The target is a DUF3486 family protein from Actinomycetota, possibly a single domain of it. Its site is mostly helical, mixing aromatic and aliphatic side chains with charged ones. The starting design is a three-helix minibinder of 77 residues.

Target: MGDVGGRIEESKNWFERAASRVPGYKGYKEKEWRREADKIQRRFTADRLEAGRRALEDVALAISRRGTLDMMGVVDTVQRKLRTVKDRYLYADYGYAGWFNAVKVDEVVLDAMYQLDVEAQEAALAIEQLAKSLDADSPSLRADVKILEDKIEALDEFFAKREHAITGAGR

Starting design: DDDDEEEAIEILSIAKSAFYELKDSGDFTKEDLEKIAEIFLEGMKILVDSGNSSASEEAFPLGTEAFYFILSLINKL

Computed backbone of the complex, before any changes:
């Protein structure tokens, strides 16, 4: 096969075709990429939490039909916590604080930004998946809801860690 | 919109494949990387704006990984 030369030319042609399909290619500067990525990542996280919250509404309806009032209170509390954490991620505004004000960031900061985003993504996806898997008829329902609550609380604590890292509150 | 979501997933998938081919070659400019980074950002933005499907949930983390890897390569150039 026509090795490196052929593959490079084909890849660059693909790039030009893909760029023409993306409306409003804007020539962003790297600083704007980091700020835009932060907003998109937080929206992704918030959307997963909203999907989990909607799954909890379905569980609450099923629990209501069963008449188990104790479990209604437990699920309602977890749903409220989930909504609070979702809103924190969705409506955060860091402006040009810390990492988002720097013209360049080094590899250590870049790795930290990546790890913080991946951790939030994984936690939010796990919360969504667990919430969607809840079964009002399961003998393990109470334990499962507690695990979900713990994950939500961990993600809330992680929000503060992420905010601190981004804003440079330590200096 | 399902059409926007499907287009974004396609854009990200194609971008990832082409990027890994270029990464293996090591033969592209900083400007090429910068354009690719913006394509990933725009694709991820379209995914977030348009969909909550399991396909979007699988594609978005992959786009994130590629985006940060591209930024790392840009830092080295």
């Amino acid at each position: 096969m026509g090795d490196v030369g052929g593959r490079i030319e084909e890849s660059k042609n693909w790039f030009e075709r893909a760029a023409s399909r993306v409306p409003g290619y804007k020539g962003y500067k790297e600083k704007e990429w980091r700020r835009e990525a932060d907003k998109i990542q937080r929206r992704f996280t918030a959307d997963r939490l909203e999907a989990g919250r909607r799954a909890l509404e379905d569980v609450a309806l099923a629990i209501s039909r069963r008449g188990t009032l104790d479990m209604m209170g437990v699920v309602d509390t977890v749903q409220r916590k989930l909504r609070t954490v979702k809103d924190r991620y969705l409506y955060a505004d860091y402006g040009y604080a810390g990492w988002f004000n720097a013209v360049k960031v080094d590899e250590v900061v870049l790795d930290a930004m990546y790890q913080l985003d991946v951790e939030a993504q994984e936690a939010a996806l796990a919360i969504e998946q667990l919430a969607k898997s809840l079964d009002a008829d399961s003998p393990s329902l109470r334990a499962d809801v507690k695990i979900l609550e713990d994950k939500i609380e961990a993600l809330d604590e992680f929000f503060a860690k992420r905010e601190h890292a981004i804003t440079g509150a330590g200096r | 919109d399902d059409d926007d979501e499907e287009e974004a997933i396609e854009i990200l998938s194609i971008a990832k494949s082409a990027f890994y081919e270029l990464k293996d070659s090591g033969d592209f400019t900083k400007e090429d990387l910068e354009k690719i980074a913006e394509i990933f950002l725009e694709g991820m933005k379209i995914l977030v704006d348009s969909g909550n499907s399991s396909a979007s949930e699988e594609a978005f983390p992959l786009g994130t990984e590629a985006f940060y890897f591209i930024l790392s390569l840009i830092n080295k150039l």

Every structure and outcome here is computed, and none has been confirmed by experiment. Each candidate carries mutations in the binder and is compared with the baseline, the best design so far.

Candidate 1 carries L22F, E38M, V48E and Y68H. In the baseline, L22 has no steady contact, E38 hydrogen-bonds to the target's backbone at G27 and Y28, and V48 rests on target R43 and F44. Y68 lies against target L110, M113 and Y114 and hydrogen-bonds to D117. After these mutations, does binding go down?

Prediction: Yes, it goes down. H68 keeps the bond to target D117 but loses L110, and M38 gives up the backbone bonds. E48 pairs with target R43 but sits near the like-charged D47. These costs plausibly outweigh F22's new contact with target I8.

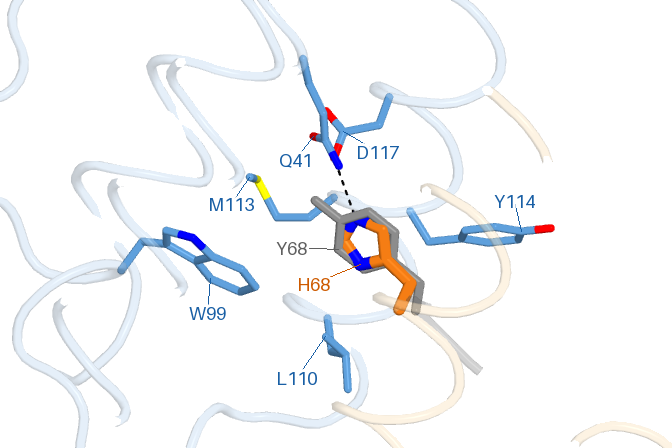
Y68H near target L110, M113, Y114 and D117, with the old side chain gray, the new one orange and target residues blue. In every panel, a dashed line is a polar contact in that particular model; the text goes by what most predictions agree on, which may be fewer bonds.

Candidate 2 brings I14E, L71Q, I74Q and N75H. I14 touches target W14, L71 and I74 share target W33, and N75 hydrogen-bonds to target E107 and the V105 backbone. Would these mutations hurt how the binder sticks?

Prediction: Yes, they should hurt. E14 and Q71 gain hydrogen bonds to target W14 and R34, but Q74 leaves W33 and H75 loses E107. Polar side chains may be poor replacements for hydrocarbon beside tryptophan rings.

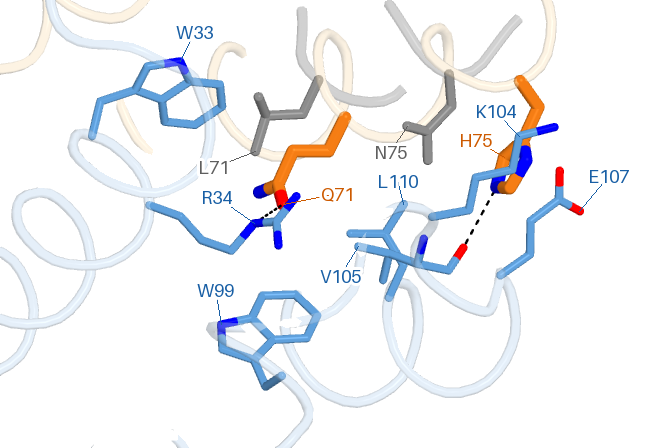
N75H and L71Q beside target W33, R34, V105 and E107.

Candidate 3 pairs E57L with F60L. E57 forms a salt bridge with target R48, close to the acidic E128, while F60 spans target I40, Q41, F44 and Q121. How do these mutations alter recognition of the target?

Prediction: Recognition is essentially unchanged. L57 lies against target F44, R48 and L125, and L60 keeps only F44. Nonpolar contact and relief from repulsion may offset the lost bridge and ring.

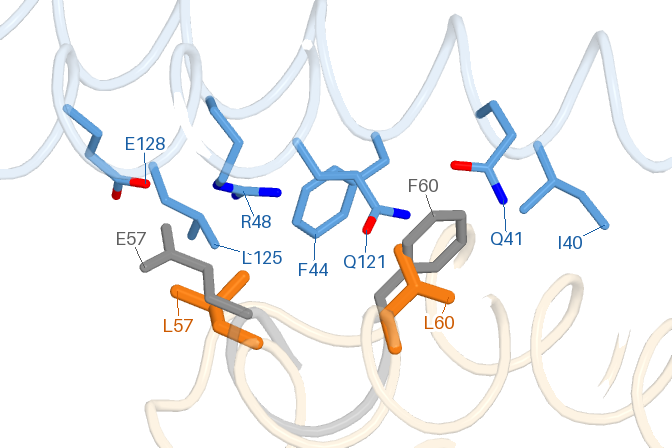
E57L and F60L among target F44, R48, Q121 and L125.

Candidate 4 has I11Y, L22V, L41F and S56D. I11 touches target V22 and L41 sits on target W33 and A37, while L22 and S56 make little contact. Up, down or flat: where does binding go?

Prediction: Down. Y11 gains a hydrogen bond to the backbone of target R21, and V22 and D56 contribute little contact. F41 leaves W33 and A37 for target Y28, E36 and I40, suggesting that a ring fits the leucine's place poorly.

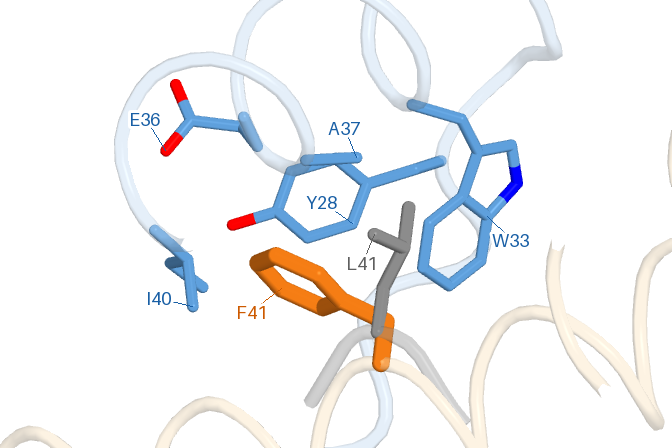
L41F near target Y28, W33, E36, A37 and I40.

Candidate 5 combines E10R, E42D, Y68E and S72A. E10 pairs with target R21, E42 touches target V22, Y68 occupies the patch around target Y114 and D117, and S72 grazes target E107 and L110. Will the target be bound less tightly?

Prediction: Yes, far less tightly. No reliable bound arrangement emerges, so there are no new contacts to read. Possible causes are an arginine facing target R21 and a glutamate replacing the ring beside target D117.

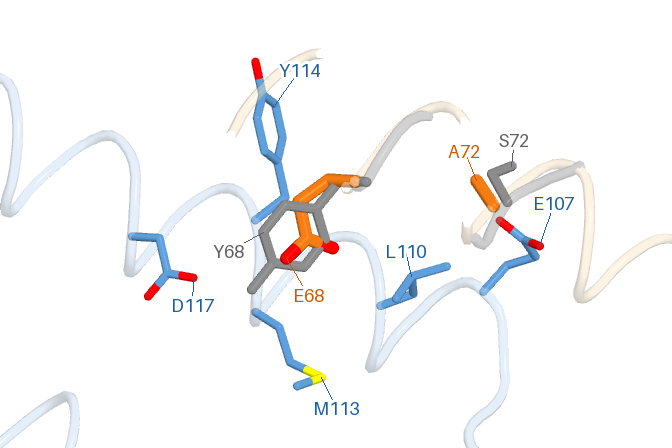
Y68E and S72A, overlaid on the baseline's pose, near target E107, L110, Y114 and D117.

Candidate 6 makes I14A, K35T, E57L and P61N. I14 touches target W14, K35 lies on target F15 and Y25, E57 pairs with target R48, and P61 skims target Q121 and L125. Does binding drop?

Prediction: No, it stays about level. A14 still reaches W14, L57 again finds target F44, and T35 and N61 make only glancing contact. The salt bridge from binder E10 to target R21 disappears too, so it seems dispensable.

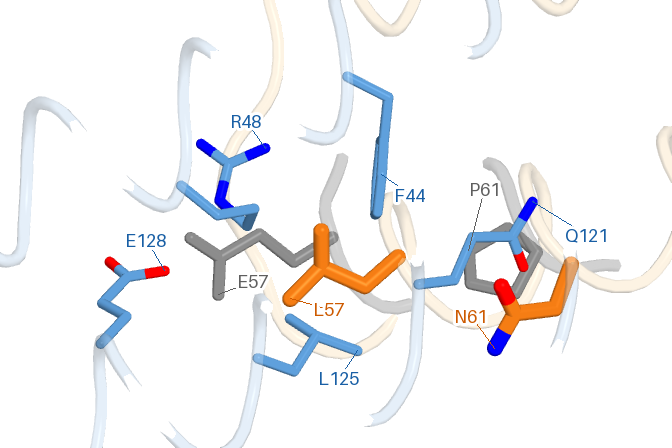
E57L and P61N near target F44, R48, Q121 and L125.

Candidate 7 introduces E7D and L22D. E7 forms a salt bridge with target R21, and L22 has no regular partner. Would these mutations hurt the binder's hold?

Prediction: No, likely no real effect. The shorter D7 still reaches R21, and D22 stays clear of the target, so the chemistry at the interface hardly changes.

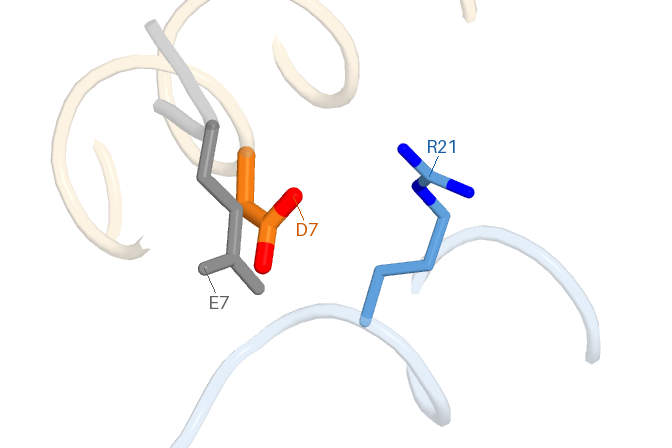
E7D beside target R21.

Candidate 8 has K45M, S56F, F60Y and E65L. K45 rests on target I40 near the like-charged K26, S56 brushes target F44, F60 covers target I40, Q41, F44 and Q121, and E65 touches target Y114. What happens to recognition?

Prediction: Recognition worsens. M45 and L65 keep their packing partners, F56 settles on F44, and Y60 adds hydrogen bonds to target Q41 and the I40 backbone. These apparent gains leave the decline unexplained.

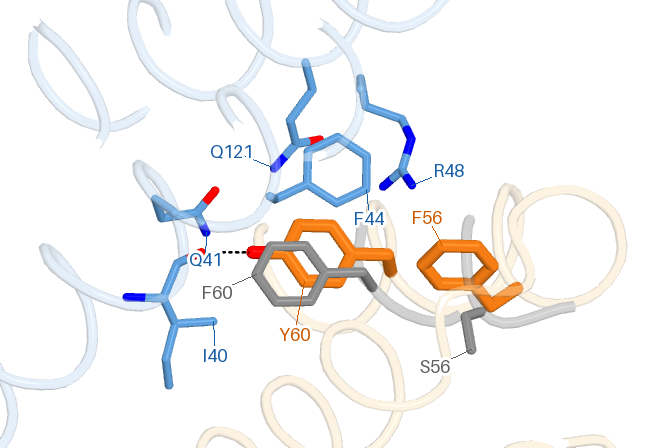
F60Y and S56F around target I40, Q41 and F44.

Candidate 9 pairs V48I with S56E. V48 sits against target R43 and F44, and S56 only just reaches F44. Is binding up, down or flat?

Prediction: Flat. I48 extends to target I40, and E56 lies on F44 and pairs with target R48. It also approaches target D47, whose negative charge may cancel the benefit.

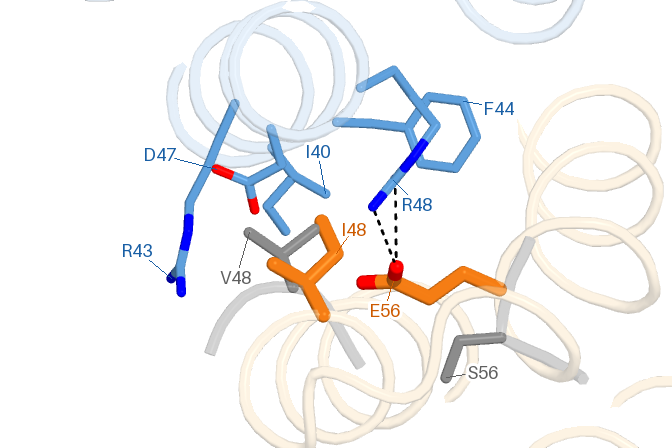
V48I and S56E near target R43, F44, D47 and R48.

Candidate 10 removes the E7 salt bridge's acidic partner with E7K and adds K35G. In the baseline, E7 pairs with target R21, and K35 leans on target F15 and Y25. Will the target be held less tightly?

Prediction: No, about equally tightly. K7 finds no lasting partner and G35 scarcely meets F15. Both original contacts therefore look peripheral.

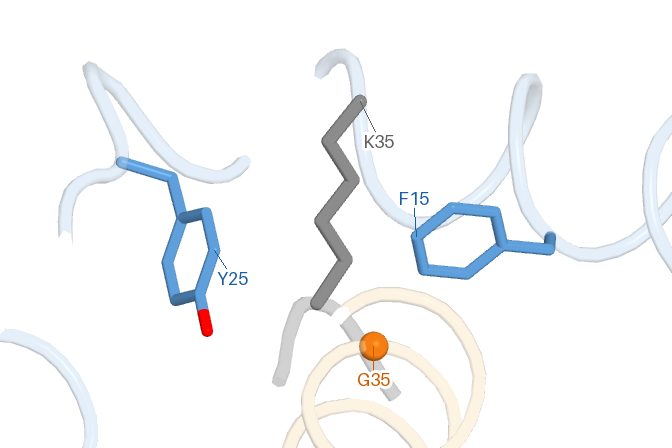
K35G beside target F15 and Y25.

Candidate 11 carries I36V, L41I, E42Q and E65K. I36 touches target F15, L41 target W33 and A37, E42 target V22, and E65 target Y114. After these mutations, does binding fall?

Prediction: No, it stays about level. V36 loses F15, but I41, Q42 and K65 retain the old partners. Isoleucine probably works at 41 because it matches leucine's size, and the sign of the charge at 65 seems to matter little.

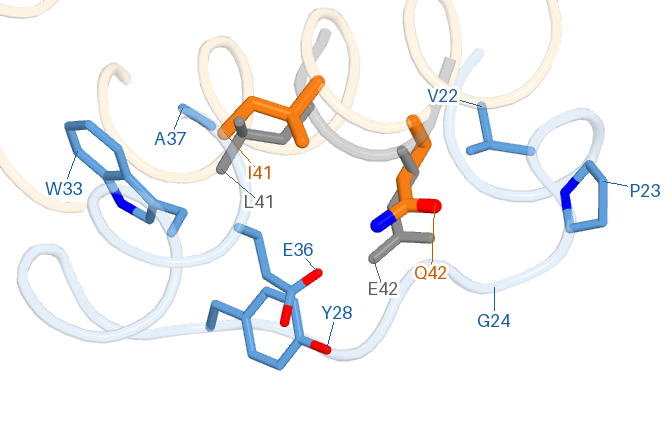
L41I and E42Q near target V22, G24, W33 and A37.

Candidate 12 combines E7D and D49N. Both original residues form salt bridges, E7 with target R21 and D49 with target R43. Would the mutations weaken the binder's grip?

Prediction: No, likely no real effect. D7 hardly reaches R21 this time, while N49 hydrogen-bonds to R43. A neutral polar partner appears sufficient for that arginine.

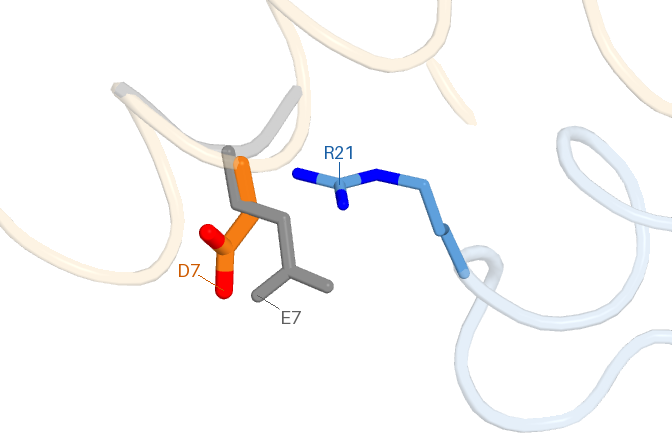
E7D next to target R21.

Candidate 13 brings E10L, E38K, F60K and E65Q. E10 pairs with target R21, E38 lies along target Y25 to Y28, F60 sits by target I40 and F44, and E65 touches target Y114. How is recognition altered?

Prediction: Recognition worsens sharply, and the binder has no dependable placement. K38 would bring positive charge toward target K26, and K60 would put it on a largely nonpolar patch. Either could be costly, but neither is tested alone.

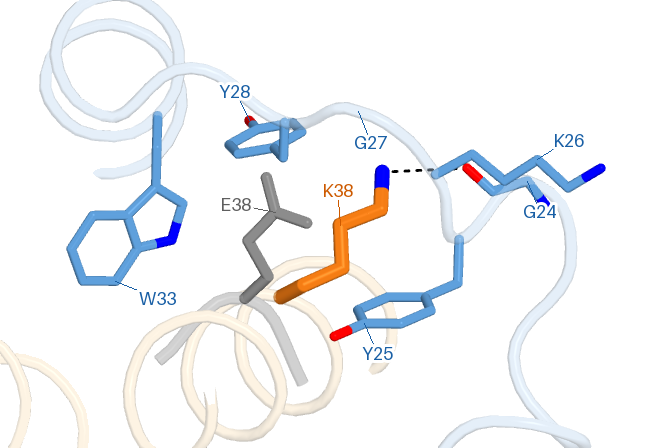
E38K near target Y25, K26, G27 and Y28.

Candidate 14 makes I11M and I74L. I11 rests on target V22, and I74 on target W33. Does binding move up, move down or stay flat?

Prediction: Up. M11 has no steady contact, and L74 stays on W33. The contacts do not explain the gain, though leucine suits a helix better than isoleucine and may sit more comfortably against the ring. Both mutations enter the baseline.

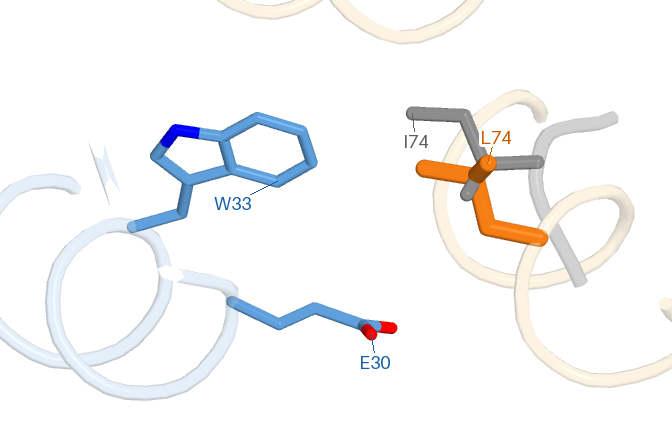
I74L beside target E30 and W33.

Candidate 15 adds K30E, S53D, F60L and S72K. K30 and S53 have no steady partners, F60 spans target I40, Q41, F44 and Q121, and S72 now hydrogen-bonds to target E107. Will the target be bound less tightly?

Prediction: No, more tightly. D53 forms a salt bridge with target R48, despite nearby E128, and K72 pairs with target E107 and D111. L60 keeps only F44, and binder E30 remains free. The pose shifts, bringing binder E34 and E38 to target K29. Better charge matching is a likely reason, though no single mutation can take the credit. All four join the baseline.

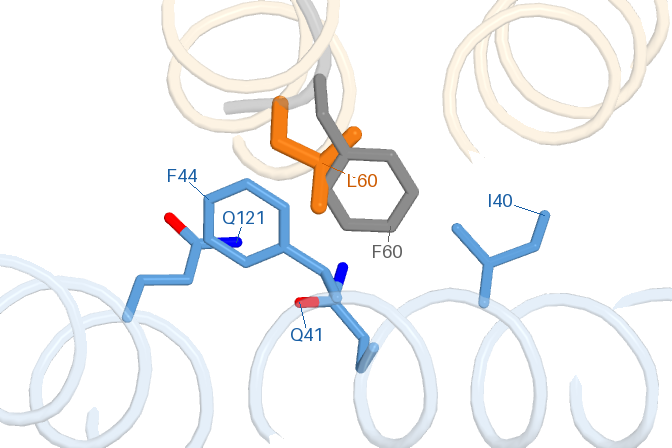
F60L among target I40, Q41, F44 and Q121.

Candidate 16 has E34G, V48N, T64Y and F67N. E34 pairs with target K29, V48 touches target R43, T64 hydrogen-bonds to target Q41 and Q121, and F67 covers target W33, R34 and A37. Does binding go down?

Prediction: Yes, a long way down. G34 loses the salt bridge and N67 barely reaches A37, while N48 stays on R43. Y64 hydrogen-bonds to the target's backbone at I40 and Q41 instead, and the binder moves. Stripping contact from W33 while crowding position 64 is a plausible cause.

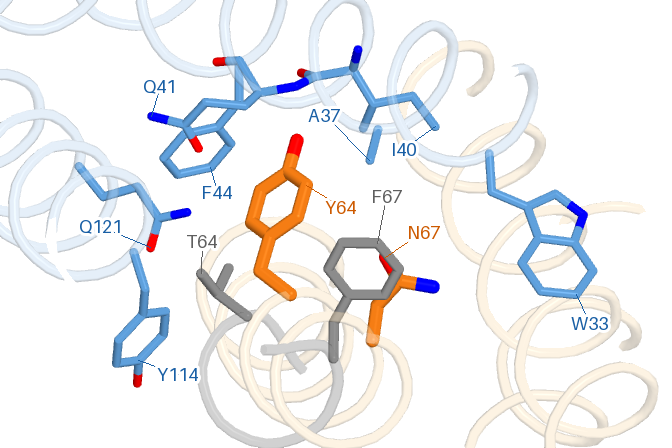
T64Y and F67N near target W33, A37, Q41 and Q121.

Candidate 17 pairs L41Y with E57M. L41 sits on target W33 and A37, while E57 lies against target F44 and L125 and pairs with R48. Would these mutations hurt how the binder sticks?

Prediction: Yes, they should hurt badly. Y41 leaves W33, M57 loses R48, and the pose shifts, breaking the salt bridges to target K29. The ring at 41 is the stronger suspect, since phenylalanine there also left W33, whereas leucine at 57 was tolerated in the earlier baseline.

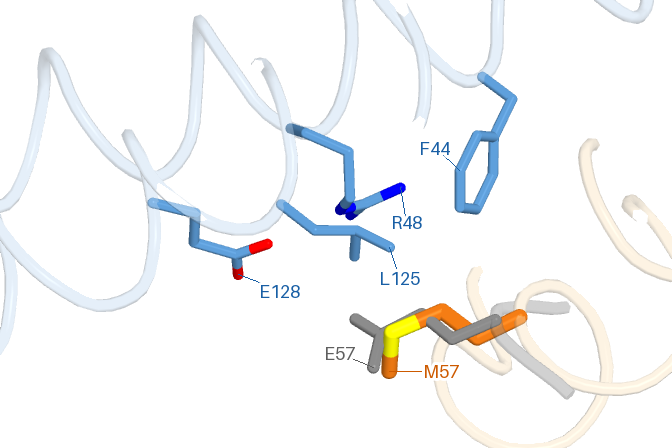
E57M near target F44, R48, L125 and E128.

The best design is candidate 15, which carries I11M, K30E, S53D, F60L, S72K and I74L. It is predicted to bind better than the start, with a confidently modelled interface.

Final design: DDDDEEEAIEMLSIAKSAFYELKDSGDFTEEDLEKIAEIFLEGMKILVDSGNDSASEEALPLGTEAFYFILKLLNKL

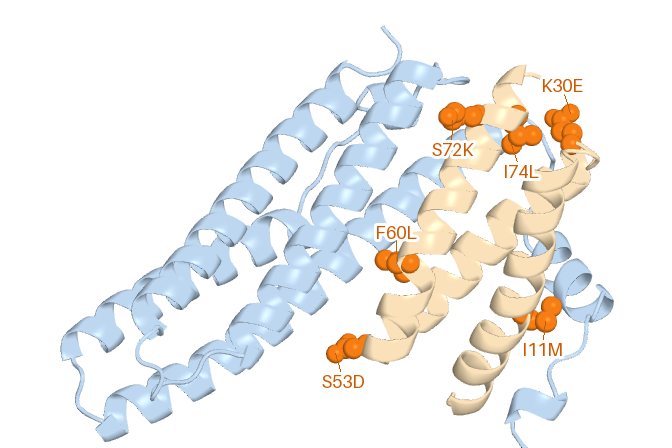
The whole final complex, with the target pale blue, the binder pale orange and the side chains that differ from the start as orange spheres.

The predictions favor a binder whose second and third helices carry the interface. Target W33 is best surrounded by hydrophobic side chains: leucine or isoleucine at binder position 41, phenylalanine at 67, and leucines at 71 and 74. Leucine at 60 is enough for target F44. Threonine at 64 suits target Q41 and Q121, and tyrosine at 68 both covers the patch around target Y114 and hydrogen-bonds to D117.

Around this core, the predictions favor complementary charges: acids at binder 34 and 38 for target K29, acids at 53 and 57 for target R48, and lysine at 72 for target E107 and D111. Binder positions 7 and 35 appear forgiving. The changes to avoid, all inferred from mutations made in groups, are aromatic rings at 41 or 64, lysine at 38 or 60, polar replacements at 67, 71 and 74, and the loss of tyrosine at 68.